Side-chain substitutions in a minibinder against a DUF2283 protein

The target is a bacterial DUF2283 domain-containing protein.

Target sequence: MDTKLSFKYDREADILYIDRVKPYSEQESEELGDDVIVRLNPQTGEIENLEVLFFSTRLMRKEWFELPIVANLRPA

Starting binder sequence: MSERAKRLLFRKAYLFFRNKDKDLGPLAGRMARLMVELIDAEYGDELTEEDVEALTPEDLDRFIEAYPEEFADAFEALAAQ

The predicted pose of the binder on its target:
Amino acid sequence: MDTKLSFKYDREADILYIDRVKPYSEQESEELGDDVIVRLNPQTGEIENLEVLFFSTRLMRKEWFELPIVANLRPA
Amino acid sequence: MSERAKRLLFRKAYLFFRNKDKDLGPLAGRMARLMVELIDAEYGDELTEEDVEALTPEDLDRFIEAYPEEFADAFEALAAQ
């Protein structure tokens, strides 16, 4: 499925949401470490969403912030 | 409570709310923030990181039951957005 990534930051919760698709209840979840949680397609196991907890703290780091995923990026 | 203990609690509470009602969406994070604030206010000087790590989903359920109006009011306010 060729959809754009959507980003939404919730300041109150300090969570950055990164969505390929709209979240849905049948998705499975997995913790990837570094306070990153993903939602997975239950049929394919593909990552459909990321939830980055404590996002604001990452902006103050001197090092690059990394997501613990491997991605294949293409322009839409 | 220490900042590390609060982070641990928030992560634990977020997963708890997210799993409790998968339709909460963004509300899960905000409900988790409320839970951290209430627990810190009531018990924060007594809780260590180890105490937080030992909390179970059943412990969090019991805490919600102890503050039923606060959680109900927060949910209604957030759902109206």
């Amino acid at each position: 499925m060729d959809t754009k990534l959507s980003f939404k930051y919730d300041r109150e919760a300090d969570i950055l949401y990164i969505d390929r698709v709209k979240p849905y209840s049948e998705q499975e979840s997995e913790e990837l470490g570094d306070d990153v949680i993903v939602r997975l397609n239950p049929q394919t196991g593909e990552i459909e969403n990321l939830e980055v907890l404590f996002f604001s703290t990452r902006l103050m780091r001197k090092e690059w912030f990394e997501l613990p995923i491997v991605a294949n990026l293409r322009p839409a | 409570m220490s900042e590390r203990a609060k982070r641990l609690l928030f992560r634990k509470a977020y997963l708890f709310f997210r799993n409790k009602d998968k339709d909460l969406g963004p509300l899960a994070g905000r409900m988790a923030r409320l839970m951290v604030e209430l627990i810190d206010a009531e018990y924060g000087d007594e809780l260590t990181e180890e105490d937080v790590e030992a909390l179970t989903p059943e412990d969090l359920d019991r805490f919600i039951e102890a503050y039923p109006e606060e959680f109900a009011d927060a949910f209604e306010a957030l759902a109206a957005q």

All structures and outcomes here are computed predictions, and none has been measured in a laboratory.

The first mutant carries D21->Q, in the loop after the binder's first helix, where the aspartate has no lasting contact with the target. Predicted affinity is much higher, and this mutant becomes the incumbent, the design on which further substitutions are made. Q21 does not engage the target either, but its neighbours do: binder N19 gains a hydrogen bond to the backbone of target S29, and binder K22 a salt bridge to target E28. Removing a negative charge may let the loop settle closer to this acidic surface.

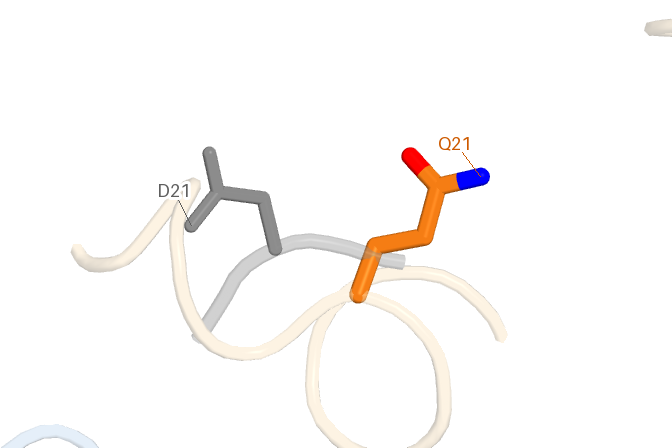
The binder's D21->Q site, with the old side chain in gray and the new in orange; target residues, blue in close-ups, are too distant to appear. Each close-up shows one of several predicted models, with close polar atoms joined by dashes; the text follows the consensus of the predictions, so the two can differ.

Y14->Q alters a first-helix tyrosine that lies against target I15, I37, E51 and L53 and hydrogen-bonds to E51. The mutant is predicted to bind worse than the incumbent. Glutamine preserves the hydrogen bond and still reaches I37, but loses I15 and L53. This suggests that the ring matters for covering the hydrophobic face of the target's strands.

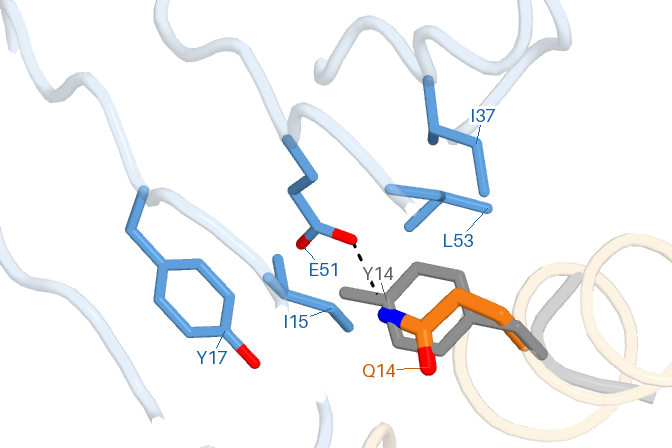
Y14->Q among target I15, Y17, I37, E51 and L53.

In the binder's loop, K22->Y replaces a lysine that rests on target S25, hydrogen-bonds to the backbone of E26 and pairs with E28. The substitution is predicted to be damaging. Tyrosine holds none of these partners, although binder D23 now meets target S25. A neutral ring is probably a poor replacement for a flexible, positive side chain beside these glutamates.

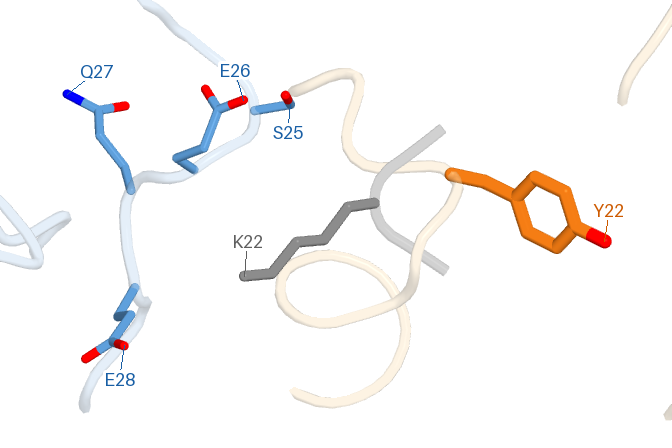
K22->Y beside target S25, E26, Q27 and E28.

R7->L/L15->K changes two positions in the first helix, where R7 leans on target F54 and L15 lies across target S29, E30, E31 and I37. By the model, this mutant is far less likely to bind. It cannot be placed reliably on the target, so its contacts are unknown. Burying a charge against I37 could be costly, but the effects of the two substitutions cannot be separated.

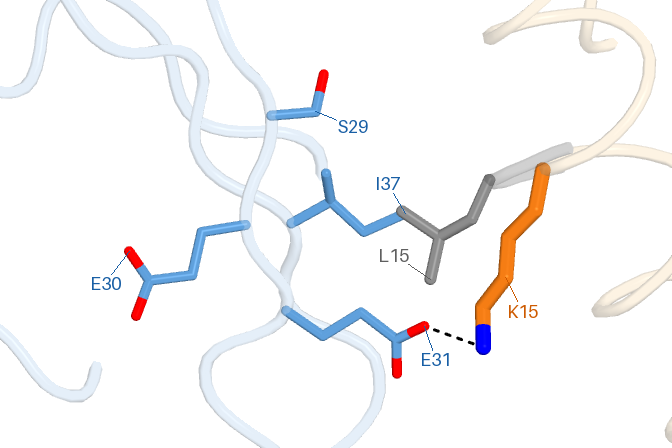
L15->K with target S29, E30, E31 and I37.

On the second helix, R33->Y exchanges an arginine that hydrogen-bonds to the backbone of target E12. The change is predicted to be tolerated, with no clear gain, and the incumbent stays. Y33 has no persistent partner, and binder L15 loses touch with target E31. The arginine's backbone bond apparently contributes little in this setting.

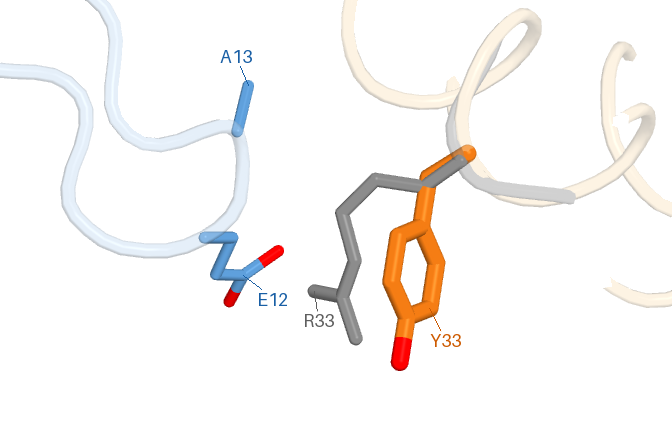
R33->Y near target E12 and A13.

The mutant N19->F/K22->Y replaces the first-helix asparagine bonded to the backbone of target S29, along with the loop lysine that meets target S25, E26 and E28. The pair is predicted to destabilize the complex greatly. F19 touches S29 without a hydrogen bond, and Y22 is disengaged. The binder also shifts: its G25 and P26 reach target Y17, while its L15 leaves target S29 and E30. Since K22->Y alone costs less, losing the asparagine probably adds to the harm.

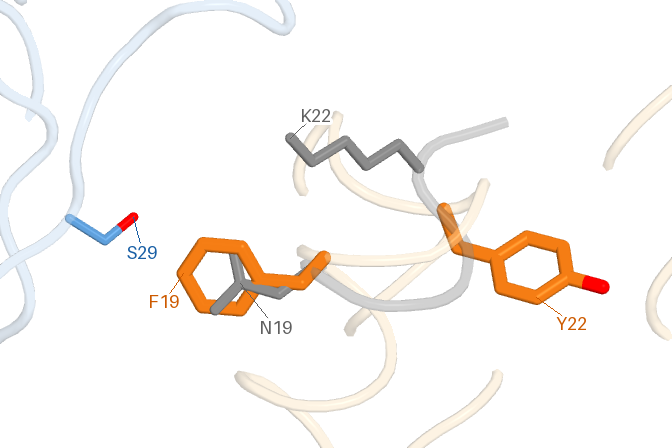
N19->F/K22->Y with target S29, the old binder superimposed on the new pose.

Y14->F/N19->D removes the hydroxyl that bonds to target E51 and the amide that bonds to the backbone of target S29. Predicted affinity is much lower. F14 keeps the tyrosine's packing but not its hydrogen bond, and D19 loses hold of the target. Aspartate lacks the amide's donor group and brings negative charge toward an acidic strand, a plausible penalty, though either substitution could account for the loss.

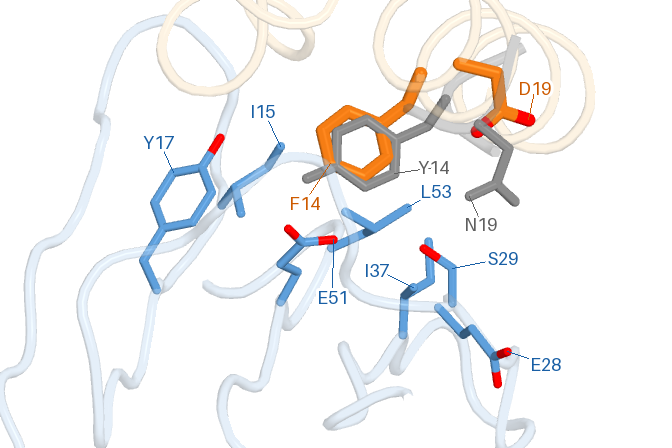
Y14->F/N19->D with target I15, Y17, E28, S29, I37, E51 and L53.

R33->K/P68->M combines a change to the arginine bonded to the backbone of target E12 with one to a fourth-helix proline that has no regular target partner. The combination is predicted to be advantageous, and both substitutions join Q21 in the incumbent. K33 keeps the backbone bond and adds a salt bridge to E12, while binder R30 gives up its own bridge to that glutamate. The new pairing may explain the gain, but an indirect effect of M68, which stays off the target, cannot be excluded.

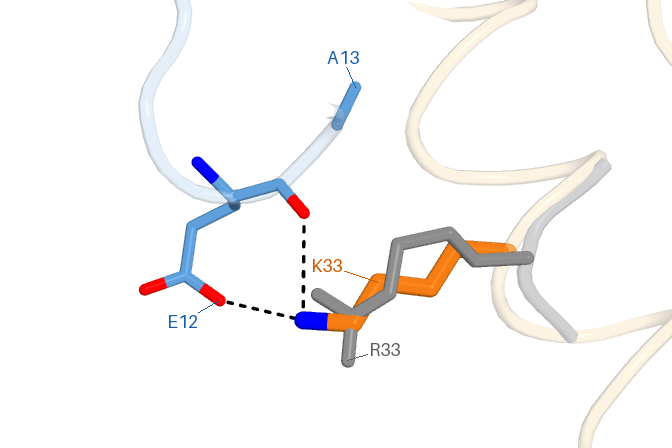
R33->K beside target E12 and A13.

In N19->Y/G29->I, the asparagine bonded to target S29 changes together with a second-helix glycine that only grazes target A13 and I15. This mutant is predicted to bind far worse, and the model finds no dependable arrangement for the complex. Isoleucine may crowd a spot where the helix passes close to the target, and tyrosine may forfeit the backbone bond, but neither explanation is tested alone.

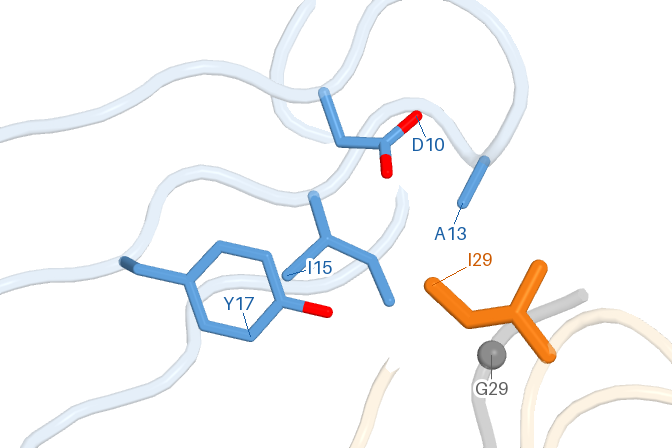
G29->I with target D10, A13, I15 and Y17.

R11->K shortens a first-helix side chain that lies along target E31 and L53 and forms salt bridges with E31 and D35. The substitution is predicted to stabilize the complex and is carried forward in the incumbent. Lysine keeps the same partners, while binder L15 loses its contact with target E31. A positive charge on an aliphatic stem seems to suit the site, but the contacts do not explain the preference for lysine.

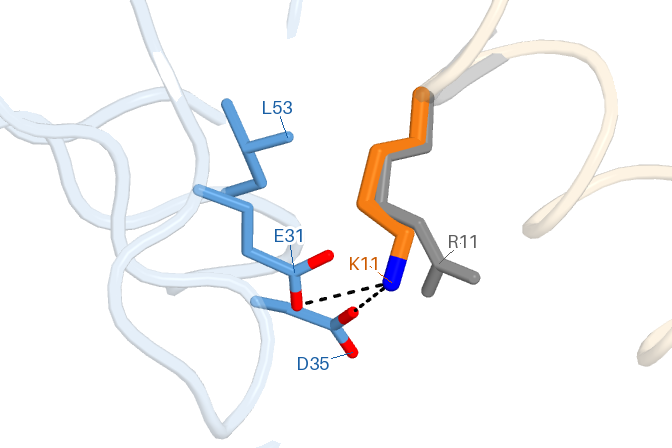
R11->K among target E31, D35 and L53.

K22->H acts on the loop lysine, which in this incumbent touches target S25 and pairs with E28. The model makes the mutant less likely to bind. Histidine, mostly uncharged at neutral pH, holds neither partner. Salt bridges appear from binder R7, K20 and D23 to target D35, E28 and R39, respectively, but binder L15, R18 and N19 each lose an interaction with target S29. The new charge pairs apparently do not repay what is lost.

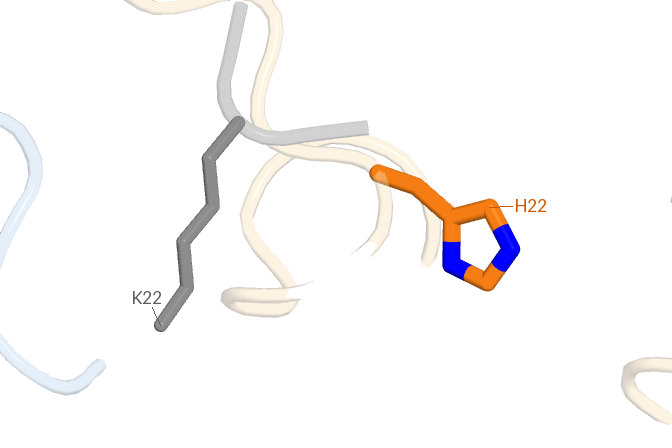
K22->H, with the old binder superimposed on the new pose and no target residue near enough to show.

The substitutions L15->H/K22->V replace the leucine spanning target S29, E30 and I37 and the lysine at target S25 and E28. Together they are predicted to be severely damaging. H15 retains only I37, and V22 is out of contact. Binder K11 also moves its packing from target E31 and L53 to F54. Weakening neighbouring points of attachment probably lets the first helix slip, though the share of each is unknown.

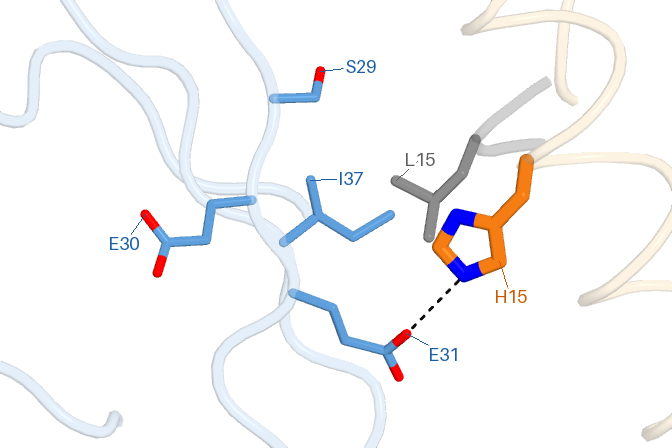
L15->H with target S29, E30, E31 and I37.

K22->G removes altogether the side chain that reaches target S25 and E28. Predicted affinity is lower than the incumbent's. Glycine makes no lasting contact, and the rest of the interface is unchanged. Tyrosine and histidine also fall short here, so the simplest inference is that the lysine's own interactions matter, although glycine may loosen the loop as well.

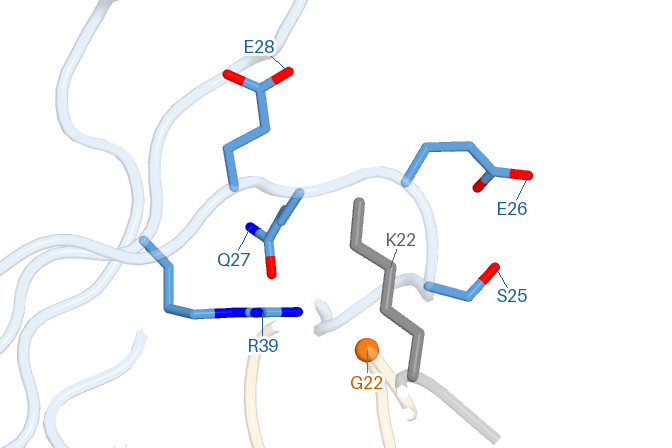
K22->G with target S25, E26, Q27, E28 and R39.

K11->S/G29->Y changes the lysine that meets target E31, D35 and L53 and the glycine that skims target A13 and I15. The predicted result is a strongly destabilized complex. S11 offers only a hydrogen bond to D35. Y29 settles against target E12 and A13 and bonds to the E12 backbone, but binder F10 loses target I15 and binder R30 loses target D10. Both the missing charge and a ring wedged between the proteins could contribute.

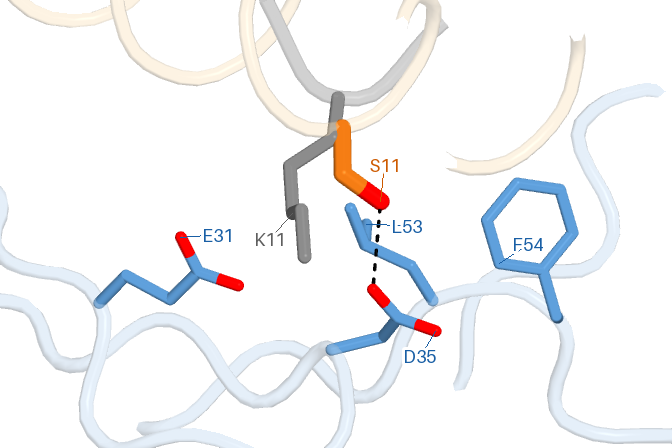
K11->S with target E31, D35, L53 and F54.

With K33->H, the binder exchanges the lysine that engages both the backbone and the carboxylate of target E12. The mutant is predicted to bind worse. Histidine merely brushes E12, and binder R30 no longer lies against target D10. The lysine's salt bridge is the likely loss. Arginine had no such bridge in the earlier incumbent, which may be why replacing it with tyrosine made little difference.

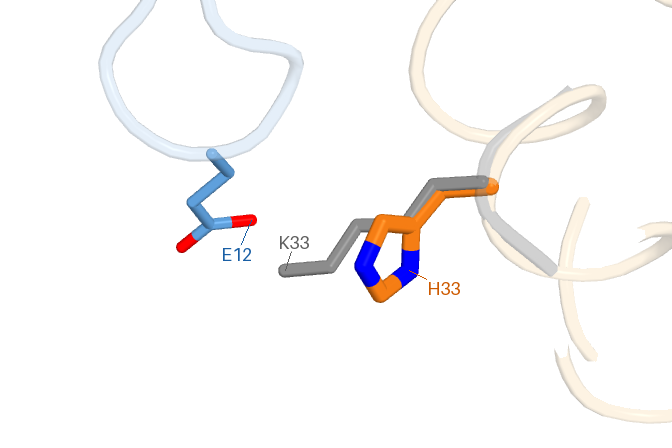
K33->H beside target E12.

R7->F places an aromatic ring in the first helix, where arginine rests against target F54. Predicted affinity is essentially unchanged, so the incumbent keeps R7. Phenylalanine maintains the F54 contact and extends to target T57. This position seems not to require a positive charge, and the added packing brings no evident benefit.

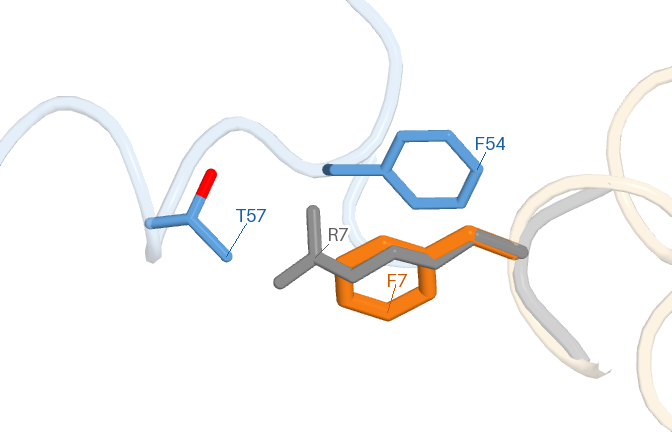
R7->F near target F54 and T57.

R7->D/R30->Y replaces the arginine next to target F54 and a second-helix arginine that lies against target D10 and E12, forming a salt bridge with D10. The pair is predicted to destabilize the complex. D7 still touches F54, whereas Y30 has no stable partner. The lost bridge is a reasonable explanation, but an added negative charge facing an acidic target may also count.

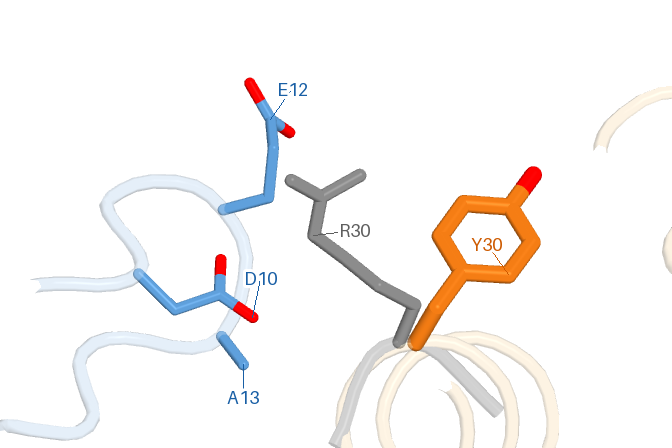
R30->Y with target D10, E12 and A13.

K22->A/K33->N neutralizes the lysine at target S25 and E28 and the lysine at target E12. By the model, the mutant is much less likely to bind. A22 does not reach the target, and N33 keeps the backbone hydrogen bond to E12 without the salt bridge. The drop exceeds that of the single substitutions at either site, consistent with each charge pair making its own contribution.

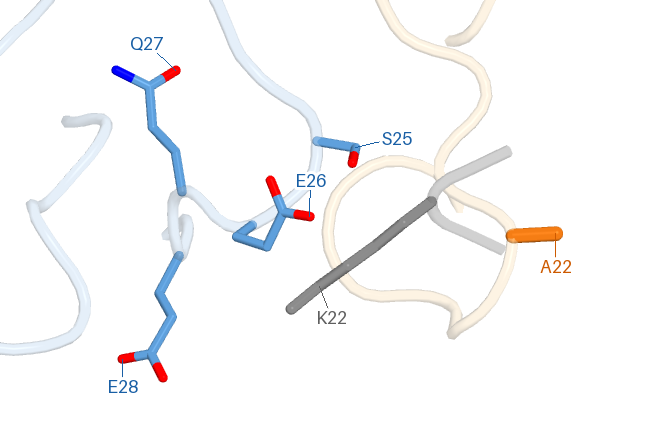
K22->A beside target S25, E26, Q27 and E28.

The best design overall is the incumbent carrying R11->K/D21->Q/R33->K/P68->M. It is predicted to bind far better than the starting design, and its interface is modelled with confidence.

Final binder sequence: MSERAKRLLFKKAYLFFRNKQKDLGPLAGRMAKLMVELIDAEYGDELTEEDVEALTPEDLDRFIEAYMEEFADAFEALAAQ

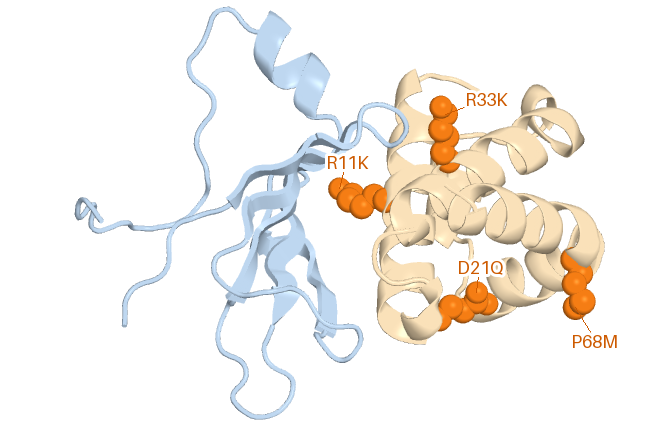
The final complex, with the target in pale blue, the binder in pale orange and the side chains that differ from the start as orange spheres.

Against this target, the predictions favor a hydrophobic centre bordered by well-placed positive charges. Binder F10, Y14 and L15 cover the patch formed by target I15, I37, L53 and F54. Position 14 is best served, among the residues tried, by an aromatic ring that also hydrogen-bonds to target E51. Leucine at 15 and an amide at 19, bonded to the backbone of target S29, appear worth keeping, though the evidence comes from paired substitutions. Binder F10 and R18, which pairs with target E51, are supported only by their modelled contacts.

Around that centre, the predictions favor lysine at binder position 11 for target E31 and D35, at 22 for E28 and at 33 for E12, with arginine retained at 30 for D10. Neutral glutamine is strongly preferred to aspartate at binder position 21, even without direct contact, and position 7 accepts arginine or phenylalanine. The changes to avoid are those that neutralize the interface lysines, strip the ring from position 14 or, probably, add acidic groups near the binder's loop or bulk at its G29.